The target is RhuM, from the Parcubacteria group.

Target sequence: MNKMKKNKIIIYQSSSGAIELRGDVKNETIWATQAQIAEAFDVNVRTINEHIKNIFKTDELLEKATIRKFRIVQSEGNRKIERDINHYNLDMILSVGYRVNSKKATLSLI

Starting nanobody, numbered sequentially along its chain: QVQLQESGGGLVQAGGSLRLSCAASGSTGILYGAGWYRQAPGKEREFVAGIFLFDFALYADSVKGRFTISRDNAKNTVYLQMNSLKPEDTAVYYCAVITGPRGGRGLSEAAKYDYWGQGTQVTVSS

Here is the predicted structure of the unmutated complex.
């Protein structure tokens, strides 16, 4: 793939710091890990995971259309470790957001 | 229930600029995204630009580089800055918003959007 056309980096300022999210213009979506969704909505990751499981169990969203793995490079001491981590698209982020923040109008327009 | 009011349209010469505003009011629903669509006479309504969670923005290829979408949460308003306008940009411009989950639809699909404004006319003369 052409590196000049990689996904756009989105910097979101949460209450606990900056989150780097993957913007995907070609597929019209954002990709985020469960940890990033949890931080963005200020809830624990266990709550996010439970909502995601329920959303798939009720067929609100299809898993194959919602999840994508991206390779993440982590430094551990003087070594680099590559891991494929599940990322969830904007449809999932919105569905979870509706469940955890449905009464917070402070997200008006976003 | 959300009401949307567009403003800022008008007549401008080619190469000029306009800034459209879309003010949201009414019930304090959750708004997950906002977009601009346009419709020229005799044509289908088409996606122009959208802004979504985390300020993620999308643009139609025909306006990329010339138009910029932005928002001001304190004023509950979305803006469309239109530069280097062309006669082909002449249309009624509509603001639309997403208030709830609508899985399986693209962000540029009109069916994704729950509420729509009345529209504002933009006319670009040569």
């Amino acid at each position: 793939m052409n590196k000049m056309k990689k996904n756009k980096i989105i910097i979101y300022q949460s209450s606990s710091g900056a989150i780097e999210l993957r913007g995907d213009v070609k597929n019209e979506t954002i990709w985020a890990t469960q940890a990033q969704i949890a931080e963005a909505f200020d809830v624990n990751v266990r709550t996010i995971n439970e909502h995601i499981k329920n959303i798939f169990k009720t067929d609100e969203l299809l898993e194959k259309a919602t999840i994508r793995k991206f390779r993440i490079v982590q430094s551990e001491g003087n070594r680099k470790i590559e891991r494929d981590i599940n990322h969830y698209n904007l449809d999932m982020i919105l569905s979870v957001g509706y469940r955890v923040n449905s009464k917070k109008a402070t997200l008006s327009l976003i | 229930q959300v009401q949307l009011q567009e403003s800022g349209g008008g007549l401008v010469q080619a190469g000029g600029s306009l800034r459209l505003s879309c003010a949201a009011s009414g019930s304090t629903g959750i708004l997950y995204g906002a977009g601009w669509y346009r419709q020229a006479p005799g044509k289908e309504r088409e996606f122009v630009a959208g802004i979504f969670l985390f300020d993620f923005a999308l643009y139609a290829d025909s306006v990329k580089g010339r138009f910029t979408i932005s928002r001001d949460n304190a004023k509950n308003t979305v803006y469309l800055q239109m530069n280097s306008l062309k006669p082909e940009d002449t249309a009624v411009y509509y603001c639309a918003v997403i208030t709830g989950p609508r899985g399986g639809r693209g962000l540029s699909e009109a069916a994704k959007y729950d509420y729509w404004g009345q529209g504002t006319q933009v006319t670009v003369s040569s």

All structures here, and all gains or losses in binding, are computed rather than measured.

## Design 1

With the binder's Phe56 to Tyr and Ser108 to Ala, is binding tightened or loosened? Loosened, by the prediction, so the starting nanobody stays the baseline.

In CDR2, Tyr56 gains a hydrogen bond to the backbone of target Thr29 but gives up phenylalanine's packing against target Gly23 and Val25. In CDR3, Ala108 loses the serine's hydrogen bonds to target Glu28. Either loss could be responsible.

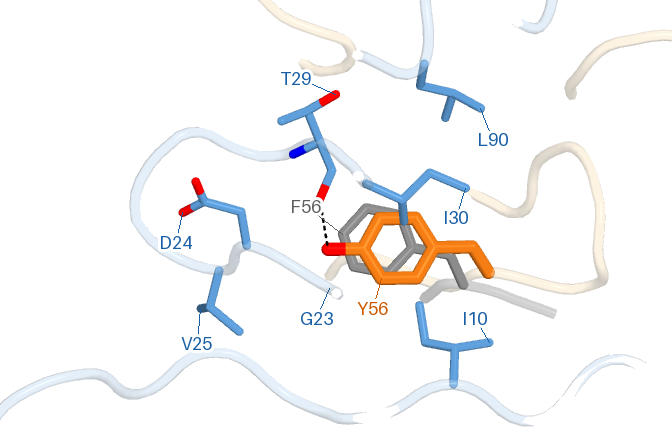
Phe56 to Tyr, with the old side chain gray, the new one orange, and target residues including Ile10, Val25 and Thr29 blue. The close-ups each come from a single predicted structure, whose polar contacts are dashed; some don't hold up in repeat predictions, and the text doesn't count them.

## Design 2

Are Phe56 to Ile and Leu107 to Tyr a gain, a loss or a wash? A large predicted loss.

In the baseline, Phe56 lies against target Ile10, Val25 and Ile30, while Leu107 in CDR3 meets target Glu28 and Leu90. The variant cannot be placed reliably on the target, so there are no new contacts to explain the result.

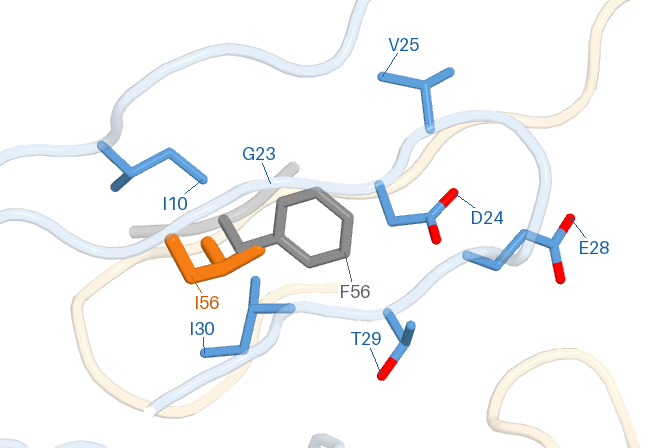
Phe56 to Ile, near target Ile10, Val25 and Ile30.

## Design 3

How does the variant with Phe56 to Gln and Gly106 to Asn stack up against the baseline? Far behind it in computed binding.

No dependable complex emerges. Gly106 in CDR3 only grazes target Glu28, so the likelier cause is the polar amide replacing a well-packed ring at position 56, although the mutations are not tested apart.

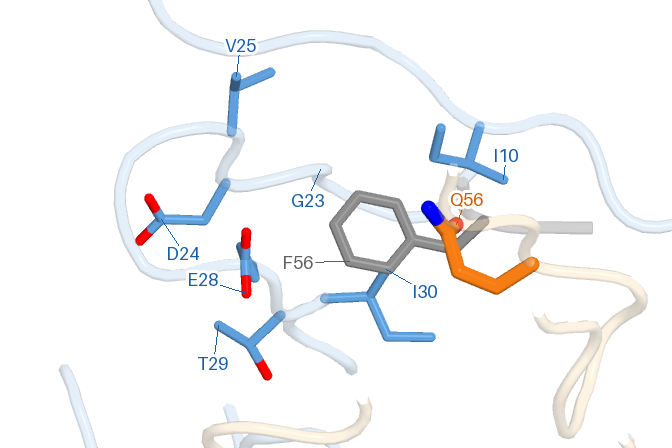
Phe56 to Gln, beside target Ile10, Thr29 and Ile30.

## Design 4

After Tyr32 to Phe and Phe56 to Ile, does the binder attach better than before? No, it is predicted to attach much less well.

Without its hydroxyl, residue 32 in CDR1 loses the hydrogen bond to the backbone of target Tyr98, along with its packing there. Ile56 still reaches target Ile10 and Ile30, but not Gly23, Val25 or Thr29, and the binder shifts. A branched side chain seems unable to cover the same surface as the ring.

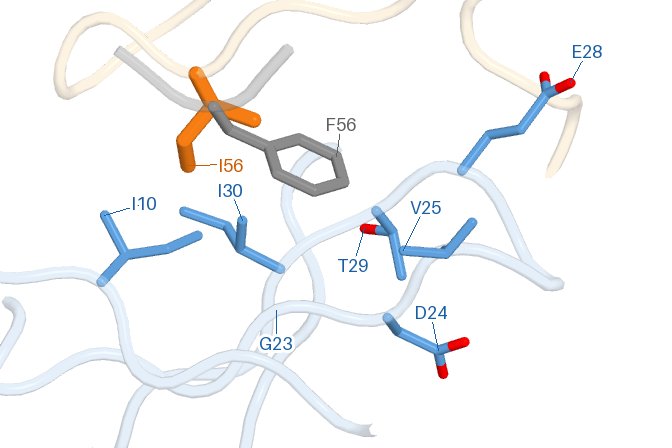
Phe56 to Ile, with target Ile10, Gly23, Val25, Thr29 and Ile30.

## Design 5

Do Val97 to Thr and Gly103 to Leu, both in CDR3, improve the fit to the target? No, modelled binding is about the same.

Residue 97 makes no lasting contact in either form. Leu103 adds packing against target Glu60 and Leu61, but other contacts rearrange, and binder Pro101 leaves target Ser95. The gains and losses may cancel, and neither mutation is kept.

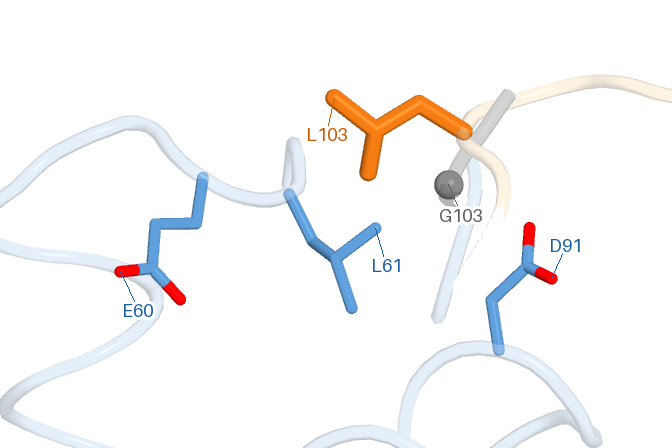
Gly103 to Leu, near target Glu60, Leu61 and Asp91.

## Design 6

Which binds more strongly, the baseline or the variant with Tyr32 to Ile and Phe52 to Ile? The baseline is predicted to.

In CDR2, Ile52 settles against target Ile30 and Leu90, where phenylalanine only brushes Leu90. Ile32, however, keeps target Leu94 while losing both packing and the hydrogen bond at Tyr98. As in design 4, this suggests that the binder's tyrosine is worth having.

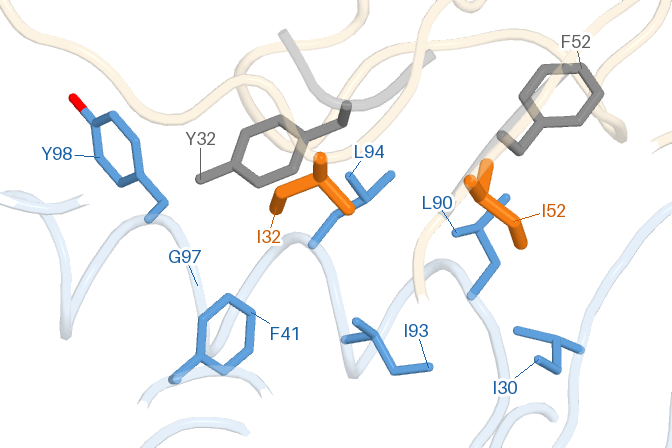
Tyr32 to Ile and Phe52 to Ile, among target Ile30, Leu90, Leu94 and Tyr98.

## Design 7

Do Phe54 to His and Gly106 to Asn tighten or loosen binding? They are expected to loosen it greatly.

The baseline's Phe54, in CDR2, sits among target Tyr12, Leu21, Ala40 and Ile93, and the variant finds no convincing placement. Histidine may be too polar for this hydrophobic patch, though Asn106, also present in design 3, could share the blame.

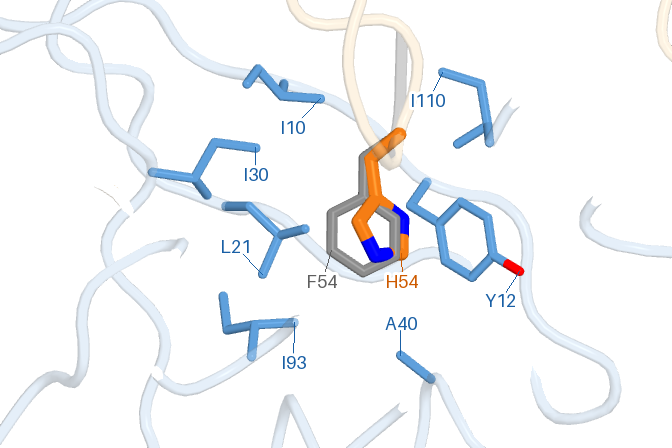
Phe54 to His, laid onto the baseline's pose near target Tyr12, Leu21, Ala40 and Ile93.

## Design 8

A quick check on Leu31 to Ile and Leu58 to Ile: gain, loss or wash? A computed wash, so the baseline stands.

Ile31 in CDR1 keeps the backbone hydrogen bond with target Ile110 and adds one with target Ser108. Ile58 in CDR2 holds on to target Glu28 but loses Val25. Backbone pairing does not require a particular side chain, which may explain the tolerance at position 31.

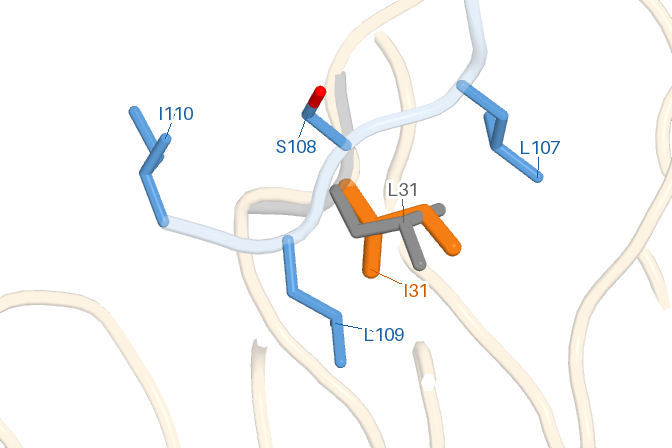
Leu31 to Ile, alongside target Leu107, Ser108, Leu109 and Ile110.

## Design 9

Where do Gly33 to Glu and Phe56 to Arg leave the binder relative to the baseline? Far behind in predicted binding.

The bound arrangement becomes uncertain. Arginine brings a charge to the largely nonpolar surface that Phe56 covers, a plausible penalty. Gly33 in CDR1 has no stable target contact, so the contacts cannot tell us what glutamate does there.

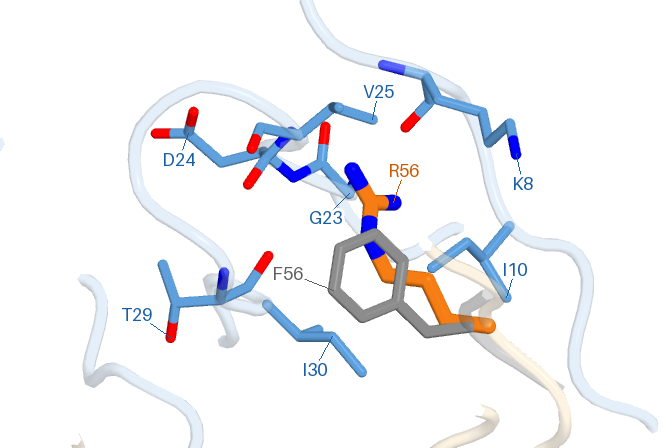
Phe56 to Arg, overlaid on the baseline's pose near target Lys8, Ile10, Val25 and Ile30.

## Design 10

Does the binder attach better after Leu31 to Met and Gly103 to Ser? No, it is modelled to attach about as before, and neither mutation is carried forward.

Met31 loses leucine's packing, and its backbone pairs with target Leu107 instead of Ile110. Ser103, like glycine, only skims target Leu61 and Asp91. Both binder positions again look permissive.

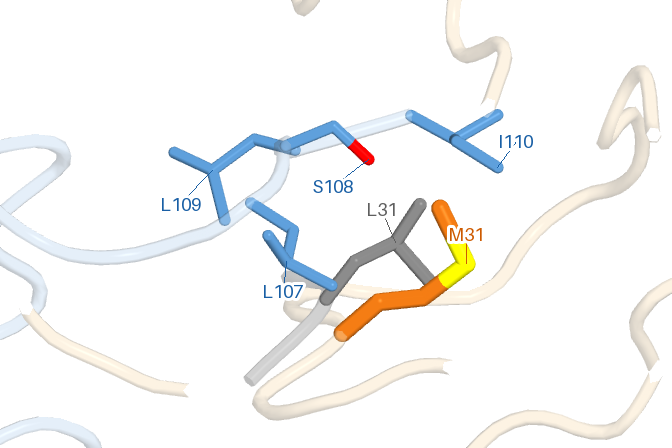
Leu31 to Met, beside target Leu107 through Ile110.

## Design 11

Do Thr28 to Met and Phe52 to Gln make the interface more complementary? No, predicted binding worsens.

Residue 28 in CDR1 hardly reaches the target in either form. Gln52 rests against target Leu90, but the binder moves, and its Pro101 and Leu107 lose their packing against target Ser95 and Glu28, respectively. Those losses may outweigh the local gain.

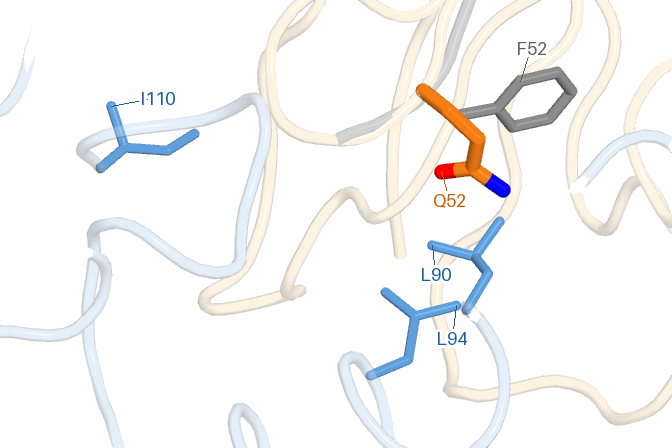
Phe52 to Gln, near target Leu90, Leu94 and Ile110.

## Design 12

Set Ile30 to Gly and Gly106 to His against the baseline: which binds more strongly? The variant is predicted to, and it becomes the new baseline.

Gly30 in CDR1 gives up isoleucine's contact with target Asn101, while His106 packs against target Glu28, which glycine scarcely reaches. The binder also shifts. The added packing, a more flexible CDR1, or both could account for the gain.

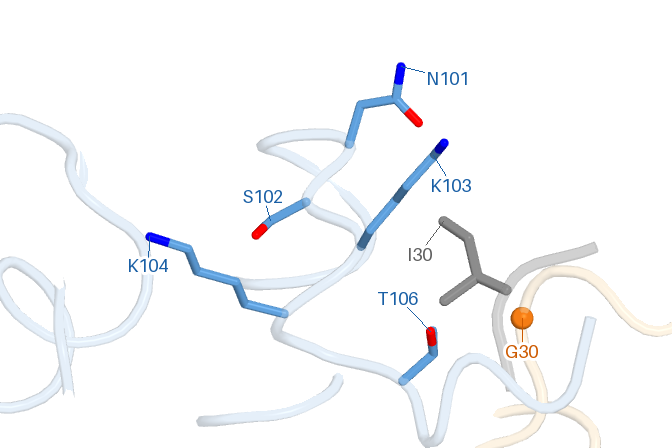
Ile30 to Gly, near target Asn101, Lys104 and Thr106.

## Design 13

With Gly33 to Arg and Phe54 to Arg, is binding tighter or looser? Much looser, by the prediction.

The variant has no trustworthy bound structure. In the baseline, Gly33 makes no regular target contact, whereas Phe54 nestles among target Tyr12, Leu21, Ala40, Phe41 and Ile93. Burying a charge there is probably costly, although arginine at position 33 could also disturb the binder.

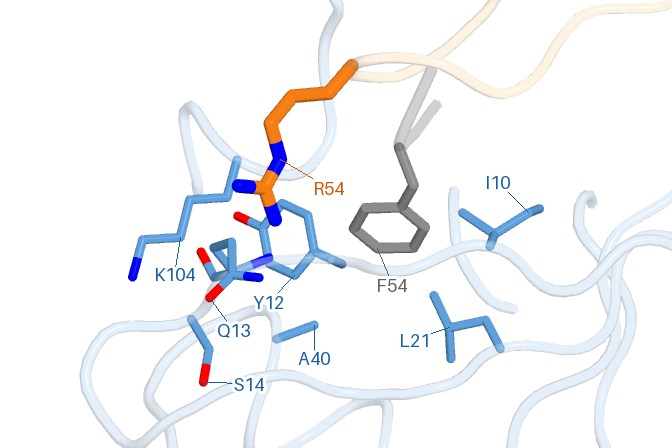
Phe54 to Arg, laid onto the baseline's pose near target Tyr12, Leu21 and Ala40.

## Design 14

Do Ala57 to Thr and Leu107 to Phe amount to a gain, a loss or a wash? A predicted gain, and both join the baseline.

Phe107 preserves the backbone hydrogen bond to target Glu28 and the contact with Leu90, and trades packing against Glu28 for target Asp91 and Leu94. Thr57 in CDR2 loses a backbone hydrogen bond to target Lys8. The ring's wider reach along the target helix is the more plausible benefit, though it is not tested alone.

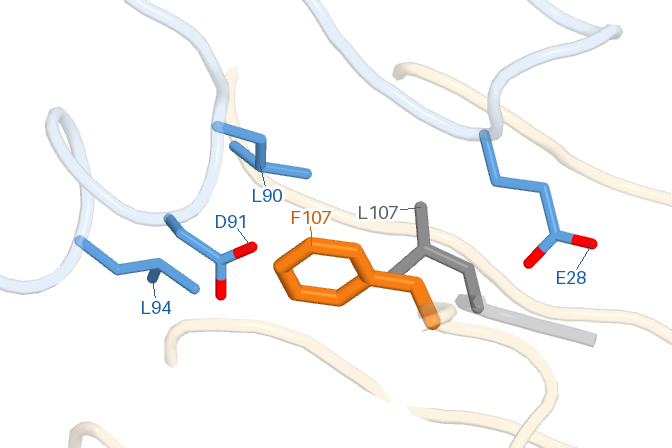
Leu107 to Phe, with target Glu28, Leu90, Asp91 and Leu94.

## Design 15

How does the variant with Phe54 to Leu and His106 to Tyr compare with the baseline? It comes out ahead in computed binding, and both mutations are kept.

Leu54 retains target Tyr12, Leu21 and Ile93, exchanging Ala40 and Phe41 for target Ile30. Tyr106 extends from target Glu28 to Asn27, and binder Leu31 gains contacts with the target's tail. Set beside histidine and arginine, leucine suggests that position 54 needs a hydrophobic side chain more than a ring.

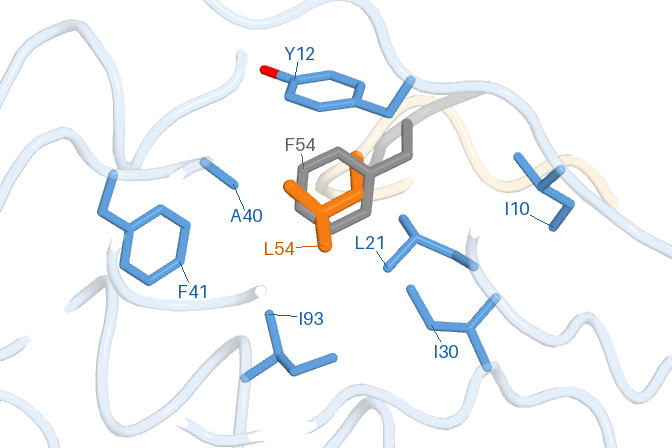
Phe54 to Leu, among target Tyr12, Leu21, Ile30 and Ile93.

## Design 16

Would you say the binder attaches better after Phe52 to Leu and Leu58 to His? No, it is expected to attach far less well.

In the baseline, Phe52 now leans on target Leu90, and Leu58 on target Val25 and Glu28. The variant cannot be positioned with any certainty. A smaller residue at 52 or a more polar one at 58 might undo that packing, but the cause is unresolved.

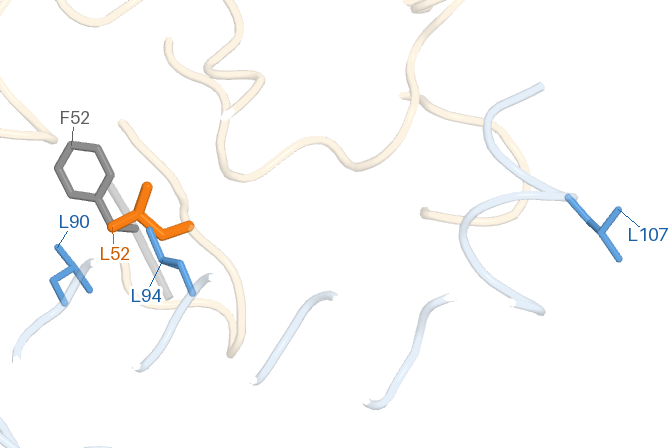
Phe52 to Leu, near target Leu90, Leu94 and Leu107.

## Design 17

Do Leu53 to Ile and Ser108 to Glu improve complementarity with the target? No, modelled binding worsens sharply.

Glu108 loses the serine's hydrogen bonds to target Glu28 and puts one negative charge beside another. In CDR2, Ile53 keeps target Leu94 but swaps Ile93 and Thr106 for Phe41, Gly97 and Ala105 as the binder shifts. Repulsion is a likely cause, though the repacking may contribute.

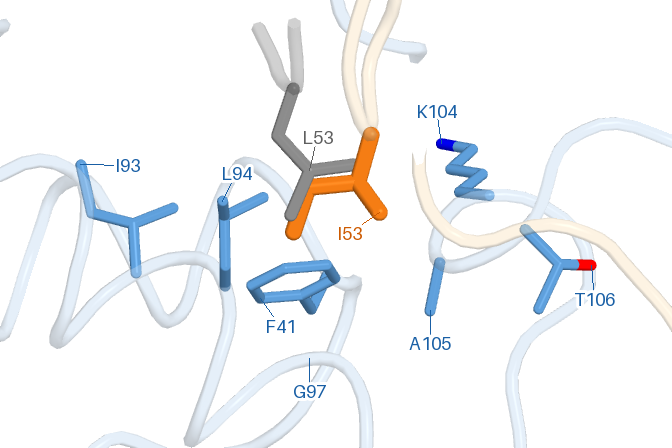
Leu53 to Ile, among target Phe41, Ile93, Leu94 and Gly97.

## What the target favors

The best binder is design 15, predicted to bind far better than the start. It carries Ile30 to Gly, Phe54 to Leu, Ala57 to Thr, Gly106 to Tyr and Leu107 to Phe.

Final sequence: QVQLQESGGGLVQAGGSLRLSCAASGSTGGLYGAGWYRQAPGKEREFVAGIFLLDFTLYADSVKGRFTISRDNAKNTVYLQMNSLKPEDTAVYYCAVITGPRGGRYFSEAAKYDYWGQGTQVTVSS

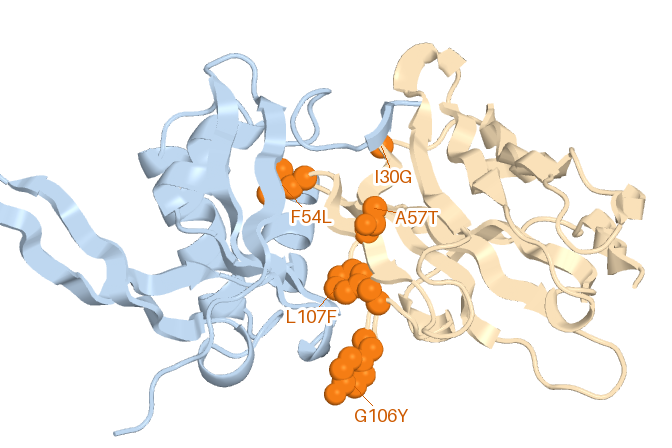
The final complex, with the target pale blue, the binder pale orange, and side chains that differ from the start as orange spheres.

Because the mutations come in pairs, preferences at single positions are inferences. The predictions favor a hydrophobic CDR2, with Phe56 against target Ile10 and Ile30, and leucine or phenylalanine at 54 against target Tyr12, Leu21 and Ile93. The binder's Phe52, Leu53 and Leu58 complete this surface.

In CDR3, they favor an aromatic residue at 106 against target Glu28, phenylalanine at 107 along target Leu90 and Leu94, and a small hydrogen-bonding serine at 108. Binder Lys112, never varied, forms a salt bridge with target Asp91. In CDR1, they favor keeping Tyr32 against target Leu94 and Tyr98, while position 30 can do without a side chain and position 31 accepts several nonpolar ones as its backbone pairs with the target's tail.

The predictions argue against polar or charged residues at binder positions 54 and 56, against giving up the rings at 32, 52 and 56, and against a negative charge next to target Glu28.